The target is a bacterial rhodanese domain-containing protein. The binding site covers a strand near its N-terminus and the neighbouring loops and helices, which a 75-residue minibinder meets with its second and third helices.

Target sequence: MEIKIITREELVNLQKEKKPKLIDVLDRKSYEKEHLPGALSIPLDELSGKAGELLPNKDELIITYCGGFDCPASTKAAKILLGQGYKNVLDYKGGLEDYKAGKLPLESGCHCQ

Starting binder: QNARYRRDYRRLRRKLRKVKRGEEKDLKVLQKLLRDISKVSNEMNNDDDADKKLERKVYNLLQDSSRIVSEAEAQ

All structures and binding outcomes here are predictions, with no affinity measurements behind them. Residues belong to the binder unless marked as the target's.

Q: What does Y to H at position 59 do to the starting design?

A: Predicted binding is much weaker, so the starting design stays. Y59, in helix 3, rests against target I5, F69 and G94 and hydrogen-bonds to the backbone of that glycine. With histidine, the binder cannot be placed reliably. The shorter side chain probably cannot supply both the packing and the bond.

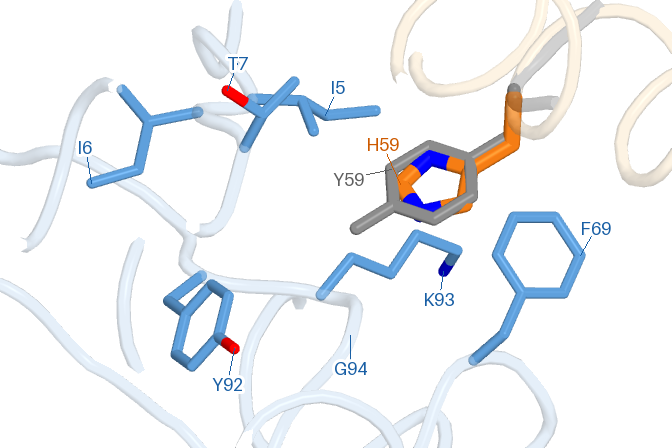
Y to H at position 59, overlaid on the earlier pose near target I5, F69 and G94, with the old side chain gray, the new one orange and target residues blue. Here and below, any dashes link polar atoms that lie close in one sampled model; only those that persist from model to model count as bonds in the text.

Q: What about L to I at position 27 with S to A at position 41?

A: Predicted affinity rises sharply, making this the best design so far. Both positions lie in helix 2. Before and after, position 27 has no lasting target contact and position 41 only grazes target I5. Elsewhere, S66 gains a hydrogen bond to target E9. Alanine may stabilize the helix, but neither mutation can be credited alone.

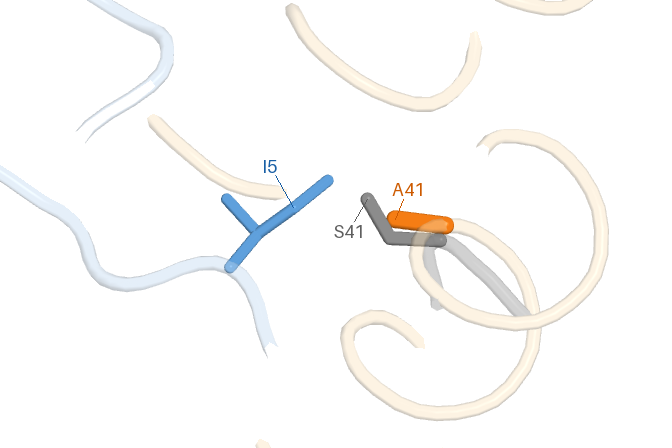
S to A at position 41, beside target I5.

Q: With those carried forward, how do A to Q at position 41 and Y to H at position 59 fare?

A: They come out far behind in the prediction and are dropped. The binder adopts a different pose, in which neither new residue holds a target contact. Losing the tyrosine's contacts with target F69 and G94 is a plausible cause, though glutamine may contribute.

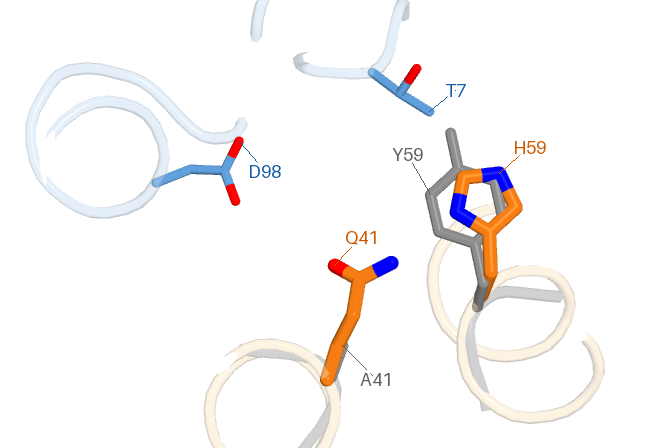
Y to H at position 59 and A to Q at position 41, with target T7 and D98 and the old binder overlaid on the new pose.

Q: What follows from R to I at position 56 and L to A at position 62?

A: The modelled interaction gets much weaker, and neither helix 3 mutation stays. Isoleucine still lies against target F69 but cannot form arginine's salt bridge with target D70. Alanine hardly reaches target T7, where leucine packs. N45 and Y59 also lose their original hydrogen bonds, so several losses may add up.

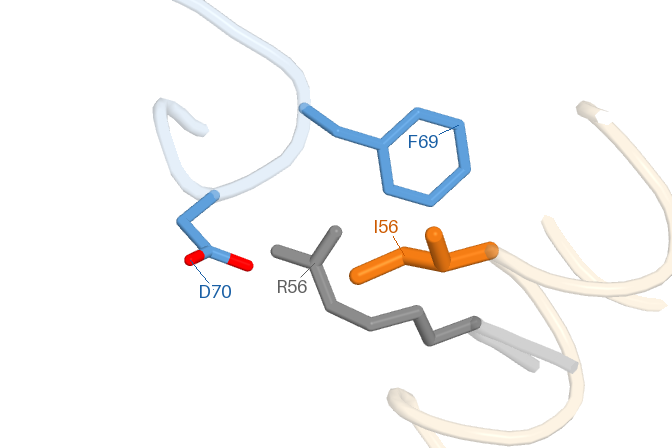
R to I at position 56, with target F69 and D70.

Q: How does S to N at position 66 compare?

A: Predicted affinity falls steeply, so S66 remains. This helix 3 serine packs against target T7 and hydrogen-bonds to target T7 and E9. Asparagine keeps the first bond but moves its other bond and its packing to target E10. Despite gains elsewhere, the site seems to suit the smaller polar group.

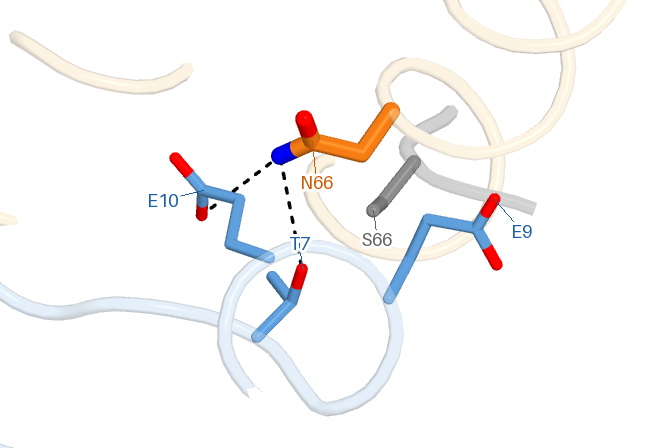
S to N at position 66, with target T7, E9 and E10.

Q: And R to K at position 56 with R to N at position 67?

A: Predicted binding is far weaker, and the pair is discarded. Lysine preserves the packing against target F69 and the salt bridge to target D70, while position 67 only skims the target either way. The contacts do not explain the loss.

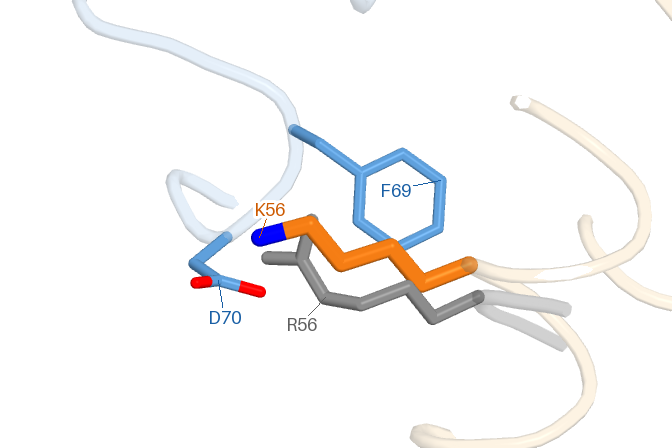
R to K at position 56, beside target F69 and D70.

Q: What happens when Y to H at position 59 accompanies Q to L at position 63?

A: The variant lands far behind in the prediction and is set aside. No dependable pose emerges. Leucine cannot make glutamine's hydrogen bond to target D98, but histidine has already been costly alone, so leucine's share is unknown.

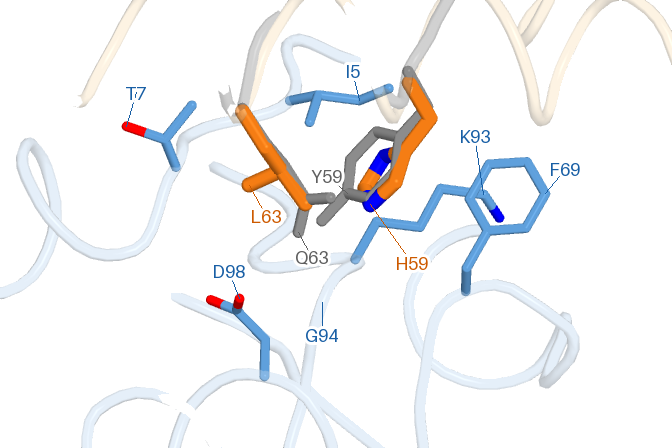
Y to H at position 59 and Q to L at position 63, overlaid on the earlier pose near target F69, G94 and D98.

Q: What does L to F at position 34 do?

A: The modelled interaction gets stronger, and this becomes the best design so far. Leucine at this helix 2 position makes no consistent contact, whereas phenylalanine packs against target T7 and E10. The larger ring probably bridges a gap to the nonpolar parts of those side chains.

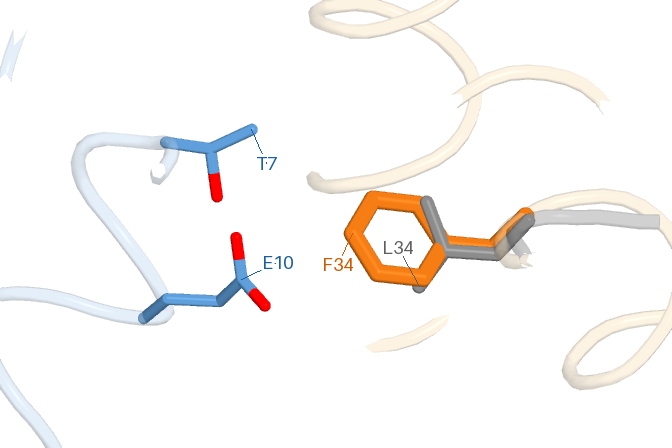
L to F at position 34, with target T7 and E10.

Q: From there, how do F to I at position 34 and N to S at position 45 fare?

A: Predicted affinity falls a long way, and neither is kept. The binder's placement becomes uncertain. Isoleucine removes the ring, while serine shortens a helix 2 residue that packs against target I5 and K93 and hydrogen-bonds to the latter. Lost reach at either position could be responsible.

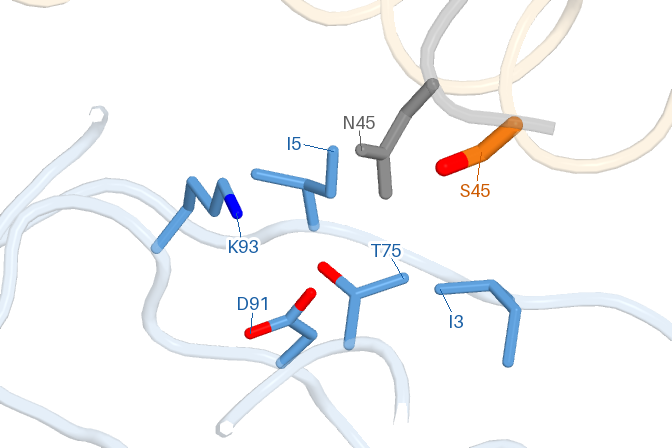
N to S at position 45, near target I3, I5 and K93.

Q: What about F to A at position 34 with N to K at position 46?

A: Predicted binding is much weaker, so both are dropped. Alanine loses the ring's contacts. Lysine merely brushes target M1, giving up N46's packing against target E2 and I3 and its hydrogen bond to the latter's backbone. S66 loses its hydrogen bonds too. Helix 2 appears to lose its hold in two places.

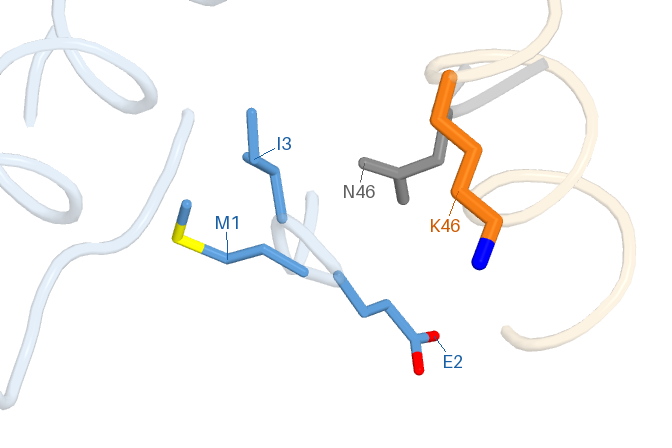
N to K at position 46, with target M1, E2 and I3.

Q: How does E to H at position 55 compare?

A: Predicted affinity is about the same, and E55 stays. Both side chains lean on target F69 from helix 3, suggesting that this contact needs no negative charge. A new hydrogen bond from N45 to target D91 brings no evident benefit.

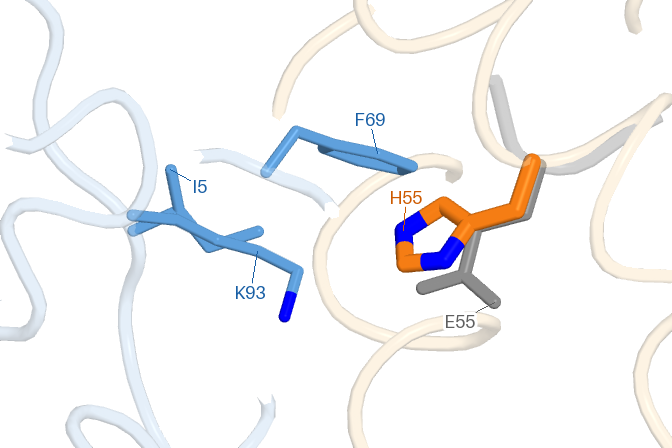
E to H at position 55, near target I5, F69 and K93.

Q: What follows from N to Q at position 46 and K to N at position 52?

A: The modelled interaction gets far weaker, and the step is not retained. Glutamine keeps asparagine's contacts, and position 52 still only grazes target F69. The cost may be indirect, since F34 loses its packing against target T7 and S66 its bond to target E9.

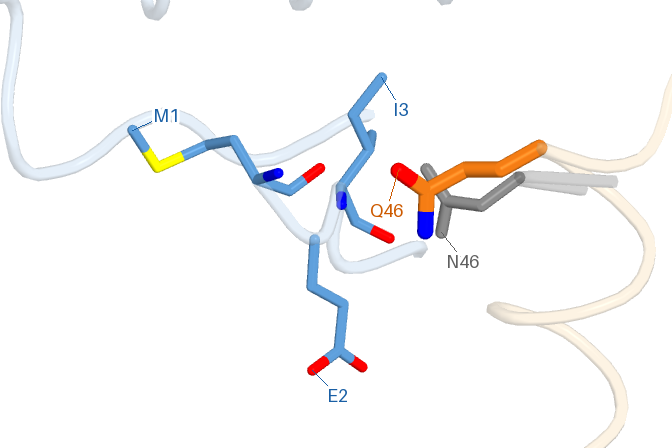
N to Q at position 46, with target M1, E2 and I3.

Q: And S to N at position 70?

A: Predicted binding is essentially unchanged, so serine stays. Either residue rests against target E9, suggesting some tolerance for size at this end of helix 3.

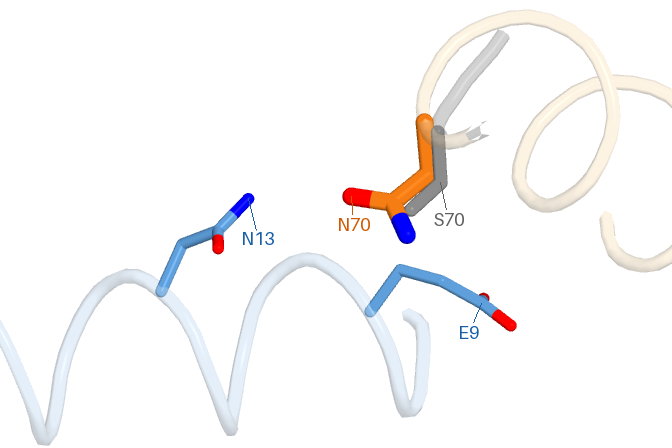
S to N at position 70, beside target E9 and N13.

Q: What does R to K at position 56 do alone?

A: It comes out about level in the prediction, and R56 remains. Lysine packs against target F69 without the salt bridge to target D70, so that bridge looks dispensable here. The earlier loss with lysine may therefore reflect the mutation at position 67 or the pairing, although that design also lacked F34.

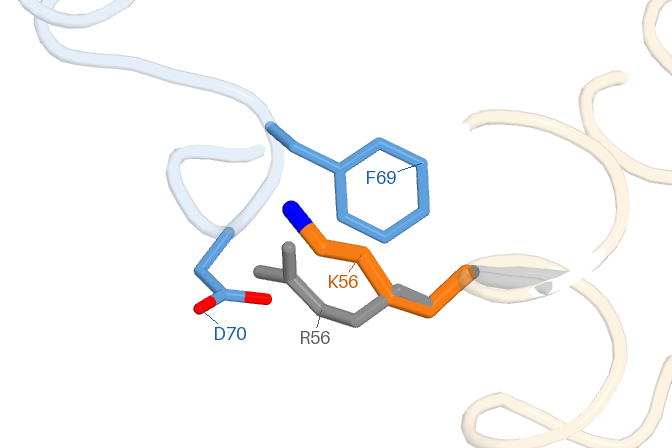
R to K at position 56, with target F69 and D70.

Q: How do N to M at position 42 and N to L at position 45 fare?

A: Predicted affinity falls heavily, and both are discarded. Leucine packs against target I3, I5, T75 and K93 but loses the hydrogen bond to that lysine. Methionine touches target K4, giving up N42's bond to the backbone of target I5. The extra packing apparently cannot replace these bonds, or the larger residues fit poorly.

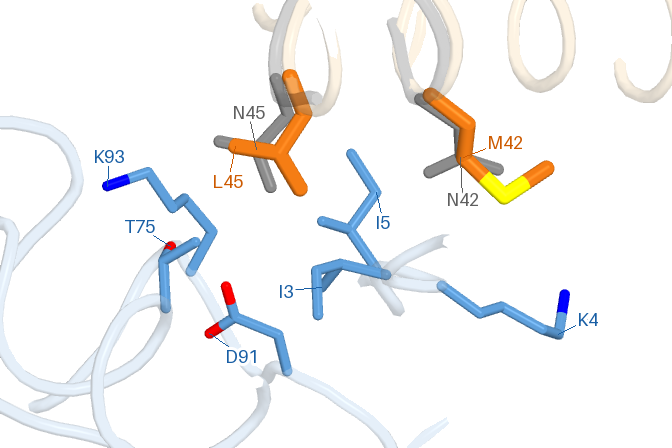
N to M at position 42 and N to L at position 45, near target I3, K4, I5 and K93.

Q: What happens with Y to A at position 59?

A: Predicted binding is far weaker, so tyrosine stays. Alanine scarcely reaches target F69 and D70, and the bond to target G94 disappears. The pose shifts, moving N42's backbone hydrogen bond from target I5 to target I3. Together with the histidine result, this suggests that tyrosine sets the binder's position.

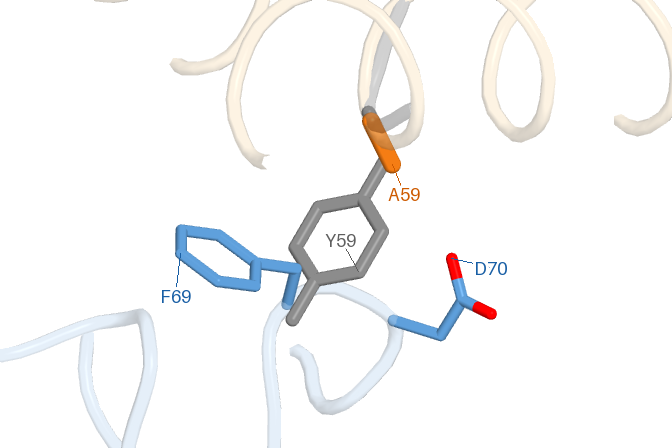
Y to A at position 59, near target F69 and D70, with the old binder overlaid on the new pose.

Q: What about E to Y at position 55 with R to N at position 56?

A: The pair comes out far behind in the prediction and is dropped. Both original residues pack against target F69, and R56 pairs with target D70. The variant has no reliable pose, so disruption around this loop is only a possible explanation.

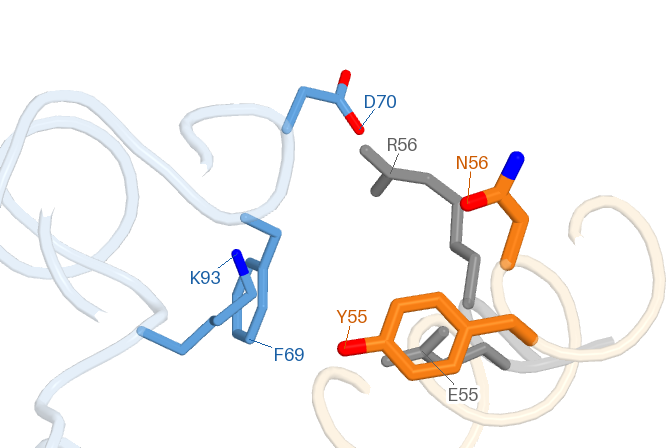
E to Y at position 55 and R to N at position 56, with target F69, D70 and K93.

Q: How does S to A at position 38 compare?

A: Predicted affinity holds roughly steady, and the best design so far is unchanged. Neither small side chain maintains a target contact from this spot in helix 2. Y59 and L62 gain packing against target I5, without a clear advantage.

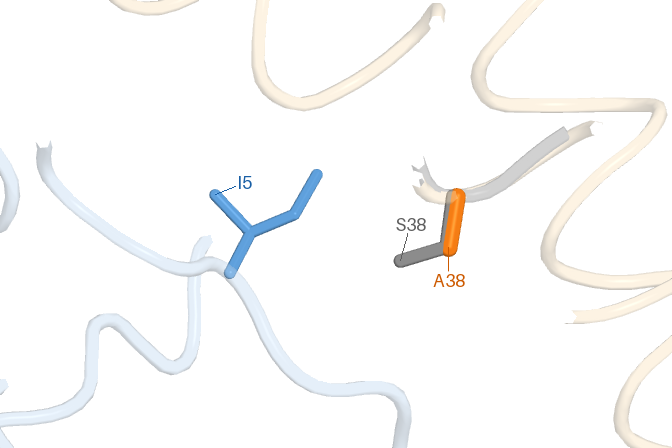
S to A at position 38, near target I5.

Q: What follows from S to K at position 38 and N to V at position 45?

A: The modelled interaction gets stronger, and both are kept. Lysine reaches where serine does not, hydrogen-bonding to the backbone of target I5 and forming a salt bridge with target E10. Valine gives up the hydrogen bond to target K93 but packs against target I3, I5 and K93. Complementary charge and nonpolar fit may both help, though neither mutation is tested alone.

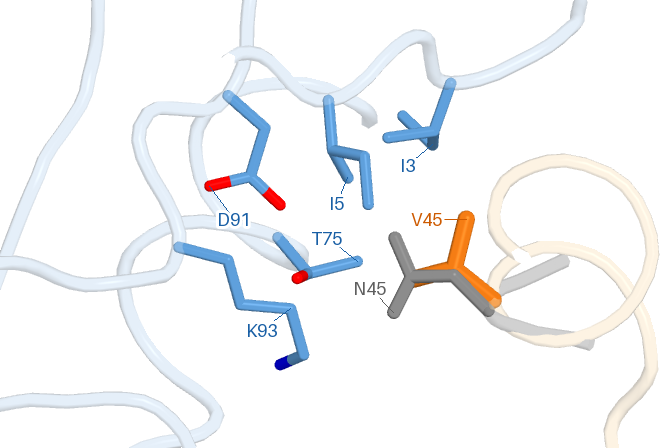
N to V at position 45, with target I3, I5 and K93.

That step yields the best design overall, with predicted binding far stronger than at the start. It carries I27, F34, K38, A41 and V45.

Final binder: QNARYRRDYRRLRRKLRKVKRGEEKDIKVLQKLFRDIKKVANEMVNDDDADKKLERKVYNLLQDSSRIVSEAEAQ

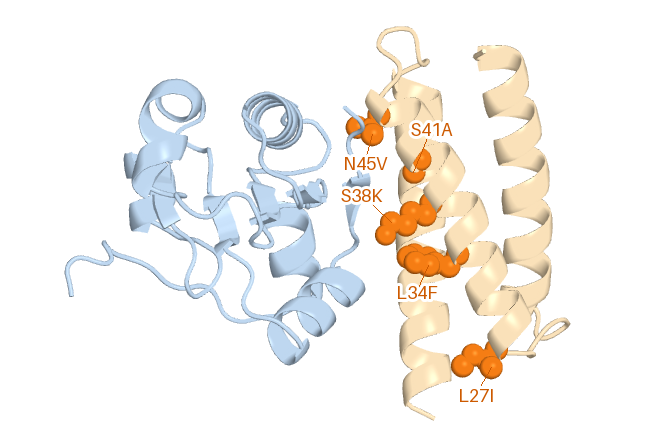
The final complex, with the target pale blue, the binder pale orange and side chains that differ from the start as orange spheres.

The predictions favor a binder that follows the target's N-terminal strand with both packing and hydrogen bonds to its backbone. On helix 2, that means an aromatic ring at position 34 against target T7 and E10, and asparagines at positions 42 and 46 along the strand. A long, positive side chain at 38 and a compact nonpolar one at 45 are favored as a pair, as are I27 and A41.

On helix 3, the predictions favor tyrosine at 59, spanning target F69 and G94, and a small serine at 66 beside target T7 and E9. The best design also keeps packing against target F69 from positions 55 and 56, nonpolar L62 against target I5 and T7, and Q63's bond to target D98. Positions 55, 56 and 70 each tolerate the single mutation tried. The clearest changes to avoid are histidine or alanine at 59 and asparagine at 66, while the paired mutations also caution against shrinking 34 or 62 and against replacing N42, N46 or R67.